# A minibinder against a Flavobacteriales phosphoribosyltransferase domain

A cysteine lay at the heart of this site, on a helical surface that mixed hydrophobic and charged side chains. The target was a phosphoribosyltransferase domain-containing protein from Flavobacteriales.

Target sequence: MILDNNKILRICNRLSCQIIEESDQLNHIILVGIKEKGFEIAEIIKKQITLFSKKDIKLYPIKIQKDLDDKKILFDYKIPKNCTVFIIDDVLNTGKTLFKSVNYFFNIGCENIKTIVLIDRDHKKYPVNVDIKGFSLSTNFEDTVKVISKDKKLKAVLV

Starting minibinder, 78 residues: MEEIKSVDPKKMRLYAMVELKMFQDGKEKNIPYAVALLTDGTYYLRDLDSKRQYRLTEDEIKAALKKNGYDLEEYVKD

Predicted complex (target, then binder):
């Protein structure tokens, strides 16, 4: 086991702090969580931000079809075109999912896009920046890092 | 604990958000702070409401955190 629930919550507390700092000049905070586990992480982050900030905050899910082009992005919400969006995922492997999410929000006219991942594996194959990361992990090429949700608790394991 | 006027955000690593019990106007208040480590090895607290910023030694931040139920070492490892 790489991360237990308590450590994930402490990391999410720090990620939430960094989002509050990045949002100081914004009227509201817009979070987008990548389904499935990125959205669960984003829910934790929203809760933490609400505890420590009075700023209005909204959270939306996005779903990415991993084996398809950008036409298979599922996002059924309207956001202002000249806004900042904080995209949150659980694990950055190749960066493909994060890259597609950034591309989607770029194409709908978001002025500023920030990227957040709980775990960065440093195995990126796509040119996407990670603005805020929770935990950096160097693993063997064939290892897999998974975030597992069980009984409303999260853990990260090497599979 | 010394108040400072500015910190370059690129020269710090944020660790956590915490609530610290402080005296303001003769009353105890729980004040929300961001905790960061500066590149010079000292610690920084930023009041999340007032935006005022303070530099602390490691011993000062450890004591403040422990008094409020936090353990610096758990956050440093994250």

Nothing was measured in a lab: every structure and outcome came from computational prediction.

At the start, the binder's first strand laid L14 and M17 against that cysteine, target C17, and its neighbours. Binder R46 and K51 formed salt bridges with target E21 and D24, respectively, while the binder's C-terminal end met target K7 and R10. Each step below was made on, and compared with, the best variant so far, called the working design.

## Step 1: E19K

Binder E19, on the first strand, only grazed target F52. Lysine here was predicted to boost binding greatly, and the variant became the working design. K19 packed against F52 and hydrogen-bonded to the backbone of target L51. Its methylene chain probably suited the aromatic ring, while its amine could donate a hydrogen bond that glutamate could not.

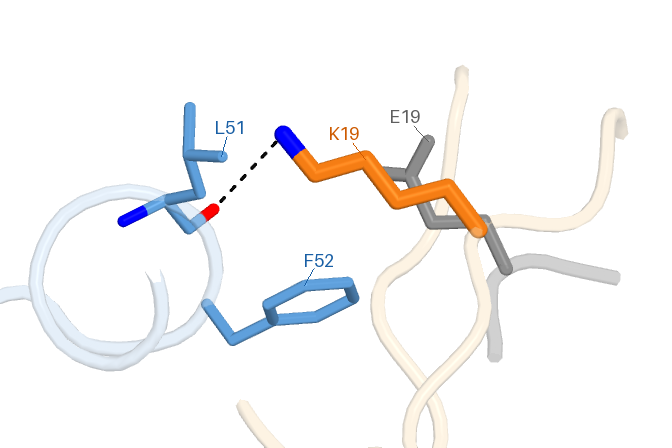
E19K beside target L51 and F52, with the old side chain gray, the new one orange and target residues blue. Here and below, any dashes link polar atoms that lie close in one sampled model; the text follows the consensus of the predictions, so the two can differ.

## Step 2: A16G

On the same strand, binder A16 lightly touched target N13 and C17. Removing its methyl group made the design far more likely to bind, by the model, and the change was kept. Glycine itself made little contact, but binder L14 now packed against target R14 as well as C17 and Q18, while binder Y15 eased away from R14 and C17. Having no side chain at position 16 may have let the strand settle better against the helix.

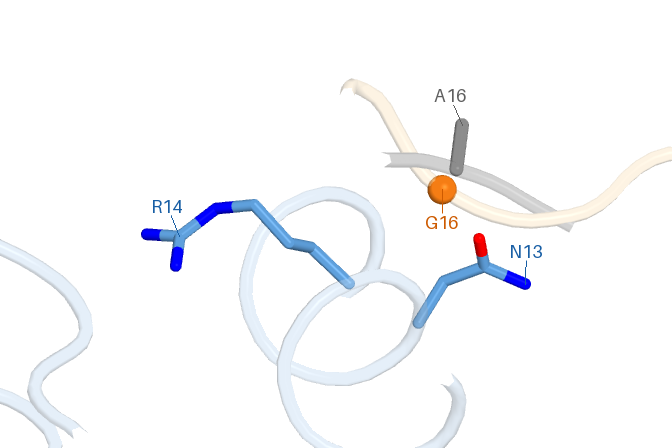
A16G next to target N13 and R14.

## Step 3: Y15F + V18S + L48K + D78N

Binder Y15 and V18 brushed target R14 and F52, respectively. Binder L48 rested on F52, and the terminal D78 met target K7 and formed a salt bridge with R10. The combination was predicted to be strongly deleterious and was dropped. No reliable pose emerged, so the loss of hydrophobic side chains and of an acidic partner for R10 remained only possible causes.

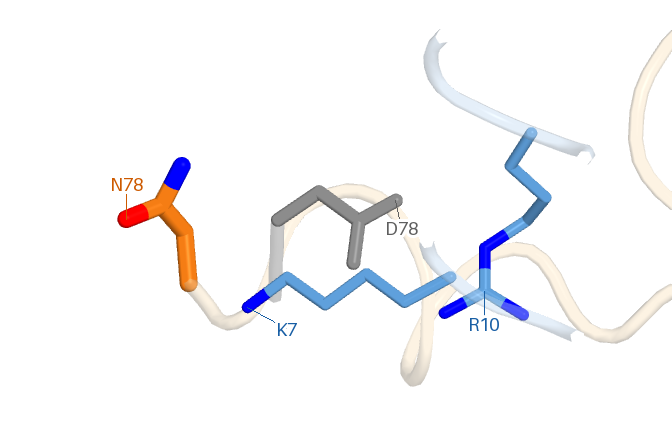
D78N near target K7 and R10, with the variant laid onto the working design's pose.

## Step 4: E74K

Binder E74, in the second helix, lay against target R10 and formed a salt bridge with it. Reversing the charge was predicted to diminish binding, so glutamate stayed. K74 made only a backbone hydrogen bond to R10. The likely cost was replacing an attractive pair with two neighbouring positive charges.

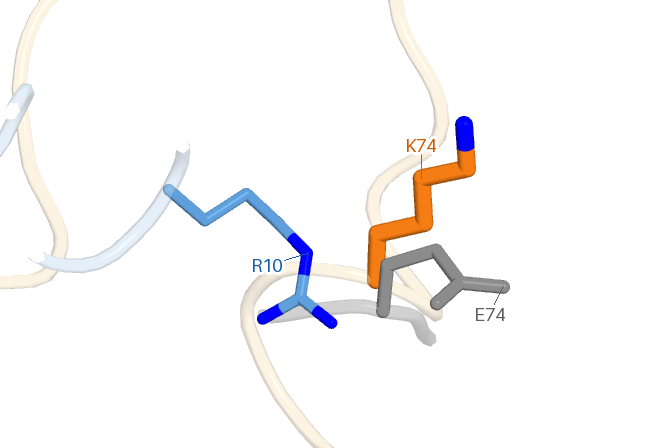
E74K beside target R10.

## Step 5: L48W

From a binder loop, L48 leaned on target F52. With tryptophan, the design was much less likely to bind, by the model, and leucine was retained. W48 packed instead against target C17 and I20 and hydrogen-bonded to E21, while binder M17 reached target Q48. However, binder L14 lost target R14, and binder D78 lost target K7 and R10. Fitting the large ring apparently disturbed distant parts of this interface.

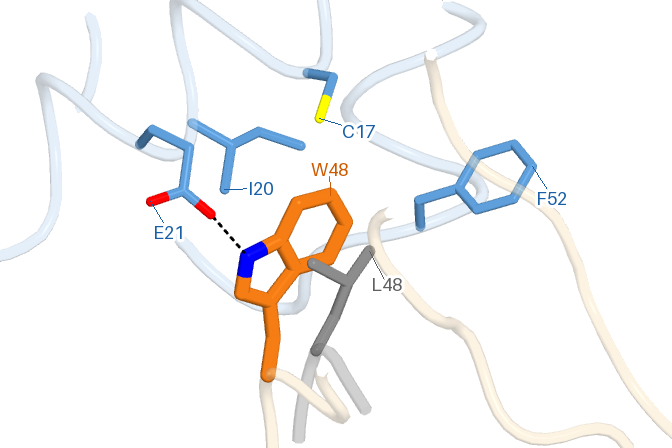
L48W among target C17, I20, E21 and F52.

## Step 6: L14R + Y15V + G16N + E74D

Binder L14 covered target R14, C17 and Q18, binder Y15 and G16 skimmed the same helix, and binder E74 paired with target R10. Together the changes were predicted to diminish binding sharply, and none was kept. The model could not place this variant with confidence. An arginine close to target R14 or a side chain at binder position 16 could have been responsible, but the effects were not separated.

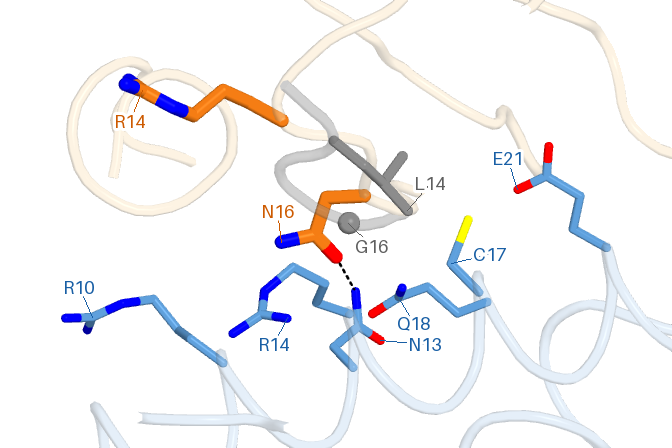
G16N and L14R with target R10, N13, R14, C17, Q18 and E21.

## Step 7: K19R

Binder K19 lay along target F52 and hydrogen-bonded to the backbone of L51. Arginine was predicted to be deleterious, and the working design kept lysine. R19 made the same contacts, so these did not explain the difference. Its broader, flatter guanidinium group may simply have fitted less well.

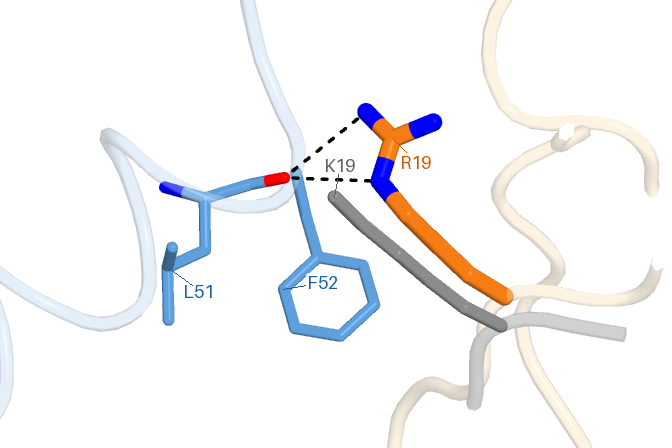
K19R alongside target L51 and F52.

## Step 8: L14I + Y15L + K77N + D78A

Binder L14 packed against target R14, C17 and Q18, and binder Y15 grazed R14. At the binder's far end, K77 had no steady partner, while D78 engaged target K7 and R10. This set was predicted to be beneficial, and all four changes entered the working design.

I14 packed against target C17, Q18 and E21, while L15 still made little contact. N77 formed a backbone hydrogen bond to target K7, and A78 formed one to target R14 while nestling against R10 and I11. Binder R46 gained a salt bridge with target D24, and binder Y75 a hydrogen bond to R10, though binder M17 and E74 lost some packing. A closer fit of the tail may have offset the lost D78 salt bridge, but no single change could be credited.

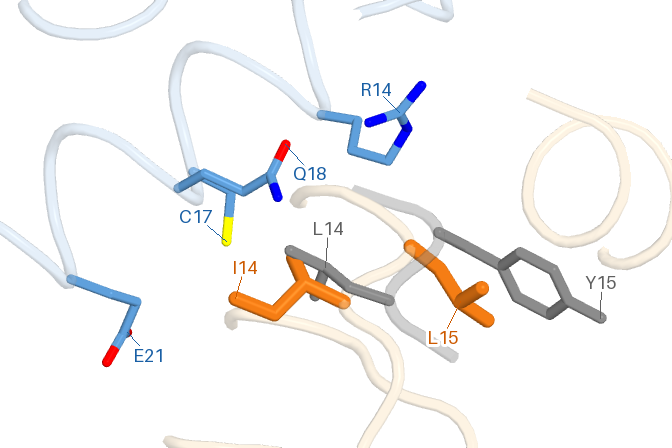
L14I and Y15L facing target R14, C17, Q18 and E21.

## Step 9: L48W

In the updated working design, binder L48 still rested on target F52. This time tryptophan was predicted to be roughly neutral, and leucine stayed. W48 contacted target C17, I20, E21 and F52 and hydrogen-bonded to E21. Binder D49 gained a salt bridge with target K54, and binder M17 traded target I20 for N13 and Q48. Unlike in step 5, the F52 and tail contacts survived, which suggested that tolerance for the ring depended on the rest of the binder.

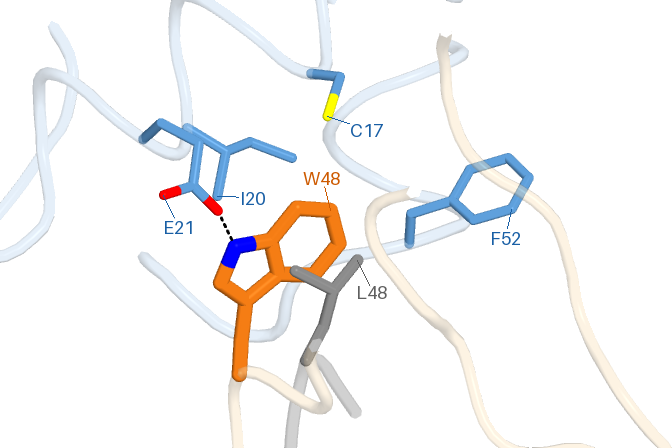
L48W with target C17, I20, E21 and F52.

## Step 10: M17Y

Binder M17 sat among target S16, C17, I20 and F52, with a backbone hydrogen bond to N13. Tyrosine made binding far less likely, by the model, and was set aside. Y17 kept all those partners, so the contacts alone gave no explanation. Plausibly, flexible methionine could follow the shape of this patch where a rigid ring with a polar tip could not.

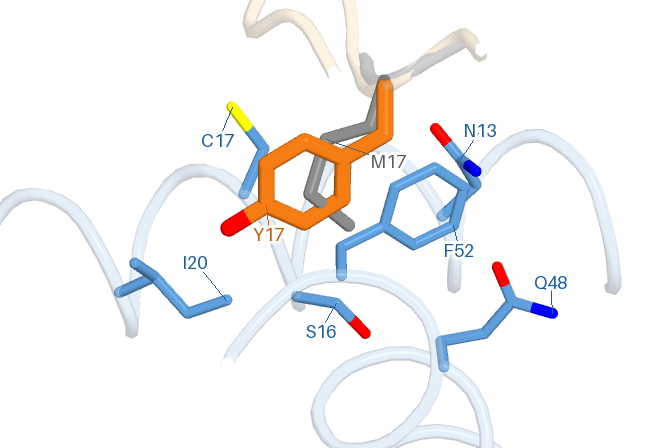
M17Y amid target N13, S16, C17, I20, Q48 and F52.

## Step 11: L15D + D49Y + E74D + N77Y

Binder L15 and D49 made glancing contact with target R14 and K54, respectively. Binder E74 paired with target R10, and N77 had its backbone hydrogen bond to target K7. The prediction was strongly deleterious, leaving the working design unchanged.

D15 and D74 each made a backbone hydrogen bond to R10, and Y49 packed against K54. But the R10 salt bridge was gone, Y77 found no steady partner, and binder I14, R46 and A78 lost contacts with target E21, D24 and R14, respectively. These scattered losses probably outweighed the gains, with no one change clearly to blame.

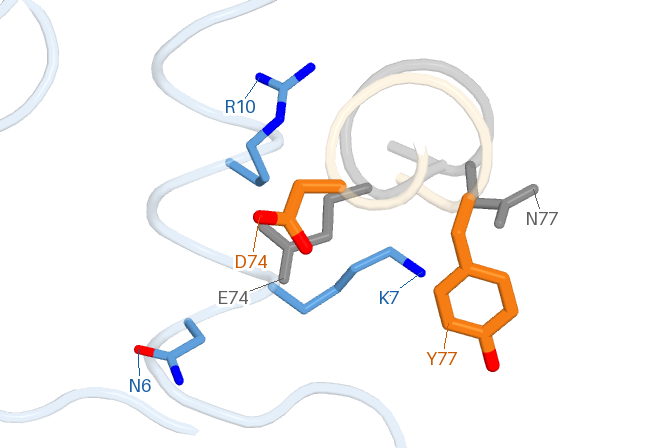
E74D and N77Y near target N6, K7 and R10.

## Step 12: Y75D

Binder Y75, in the second helix, both packed against target R10 and hydrogen-bonded to it. Aspartate was predicted to diminish binding and was not adopted. D75 hardly reached R10. Despite new contacts by binder M17 and E74, binder I14, L48 and N77 lost theirs with target E21, F52 and K7, respectively. A complementary charge on a short side chain seemed a poor substitute for a ring lying against the arginine.

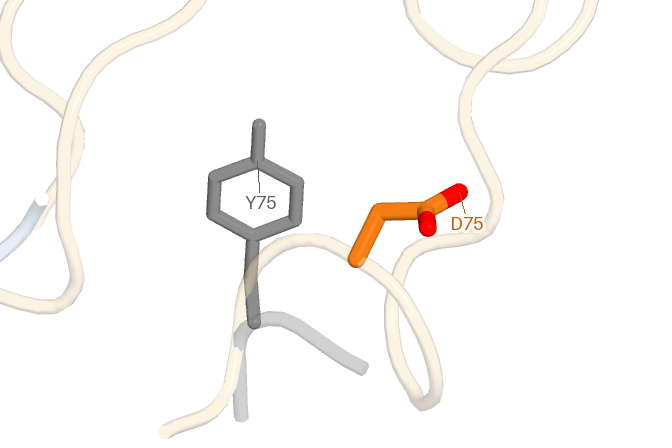
Y75D, with the earlier binder laid onto the new pose and no target residue near enough to draw.

## Step 13: G16E + V18W + P32W + D49Q

Binder P32, on the second strand, packed against target F52. Binder G16 only skimmed target N13, R14 and C17, as V18 did target F52 and D49 target K54. By the model, this variant was far less likely to bind, and it was discarded. Its pose was too uncertain to interpret, although crowding was plausible from both the glutamate and the two tryptophans.

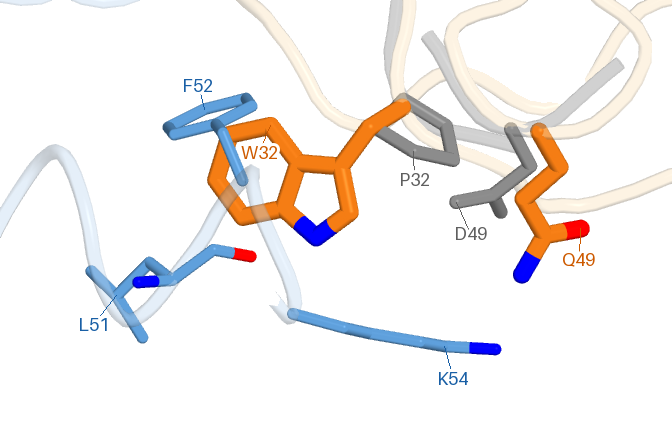
P32W and D49Q near target L51, F52 and K54, with the variant superimposed on the working design's pose.

## Step 14: G16Q

Binder G16, in faint contact with target N13, R14 and C17, was now changed alone. Glutamine was predicted to diminish binding greatly, so glycine remained. Q16 brushed only N13. Binder R46 gained packing against target E21, but binder Y75, N77 and A78 lost contacts with target R10 or K7. Together with step 2, this suggested that a side chain here interfered with how the whole binder sat.

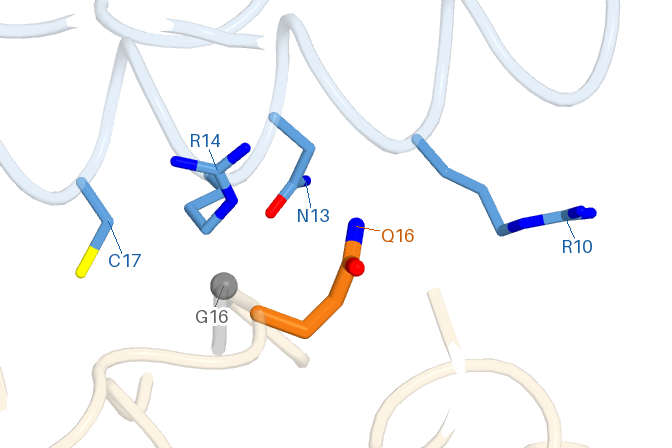
G16Q opposite target R10, N13, R14 and C17.

## Step 15: L15Q

Binder L15 had only marginal contact with target R14. Glutamine was predicted to be deleterious and was not carried forward. Q15 touched R14 just as lightly, leaving the result unexplained by contacts. A hydrophobic residue here may have helped support the binder's own fold.

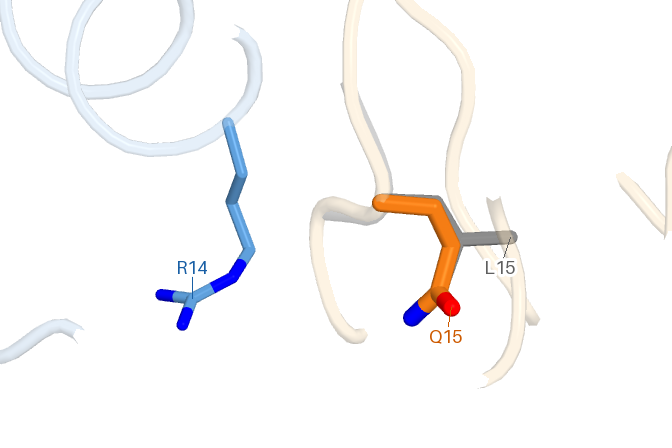
L15Q beside target R14.

## Step 16: L15M + A34L + L48M + Y75F

Binder L15 grazed target R14, and A34, on the binder's second strand, grazed target C17 and E21. Binder L48 met target F52, and binder Y75 held target R10. The combination was predicted to be about neutral, and the working design stood.

M15 remained peripheral, L34 packed against C17 and E21, and M48 shifted to target I20. F75 kept the packing against R10 without the hydrogen bond, and binder R46 lost its salt bridge with target D24. Either these hydrophobic replacements were each tolerated, or their gains and losses cancelled.

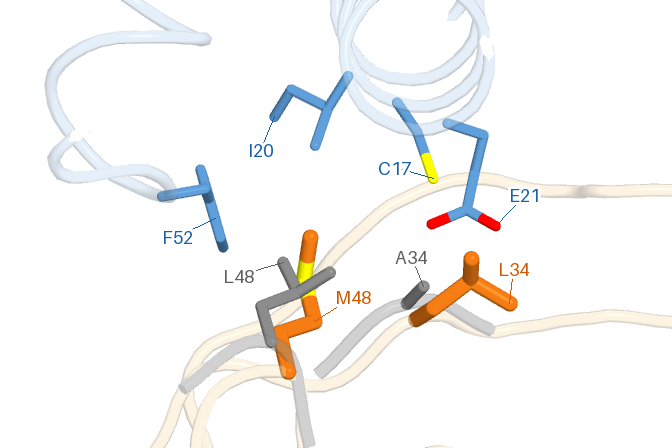
L48M and A34L with target C17, I20, E21 and F52.

## The final design: L14I + Y15L + A16G + E19K + K77N + D78A

The best design was the one from step 8, which also carried the changes from steps 1 and 2. By the model, it was far more likely to bind than the start, and its interface was predicted with confidence.

Final sequence: MEEIKSVDPKKMRILGMVKLKMFQDGKEKNIPYAVALLTDGTYYLRDLDSKRQYRLTEDEIKAALKKNGYDLEEYVNA

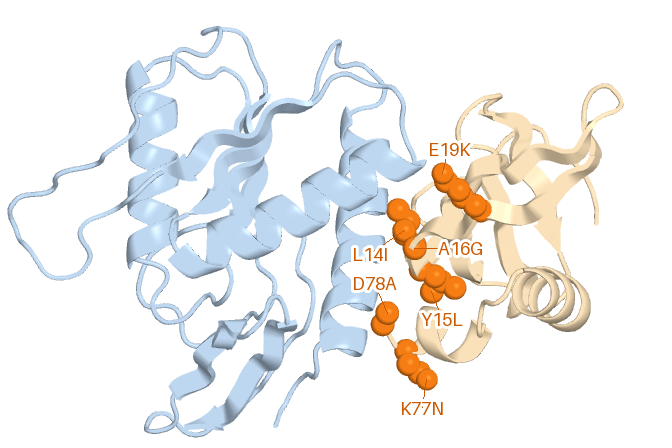
The final complex, with the target pale blue, the binder pale orange and side chains that differ from the start as orange spheres.

## What the target wanted from a binder

At the centre, the predictions favored a strand lying close against the helix bearing target C17. This meant a branched aliphatic residue at binder position 14, a hydrophobic one at 15, glycine at 16 and methionine at 17, reaching target I20 and F52. Around F52, they preferred lysine at binder position 19 to glutamate or arginine, with binder P32 and L48 adding packing.

The charged flanks were met in different ways. Binder R46 and K51 supplied positive charge for target E21 and D24, although neither was varied. At target R10, the predictions favored glutamate at binder position 74 and an aromatic ring at 75. Binder N77 and A78 added backbone hydrogen bonds, but were favored only as part of a group.

The predictions argued against any side chain at binder position 16, tyrosine at 17, glutamine at 15, lysine at 74 and aspartate at 75. Tryptophan at 48 was neutral at best despite its extra contacts, which suggested that added bulk mattered less than keeping both the strand and the tail seated.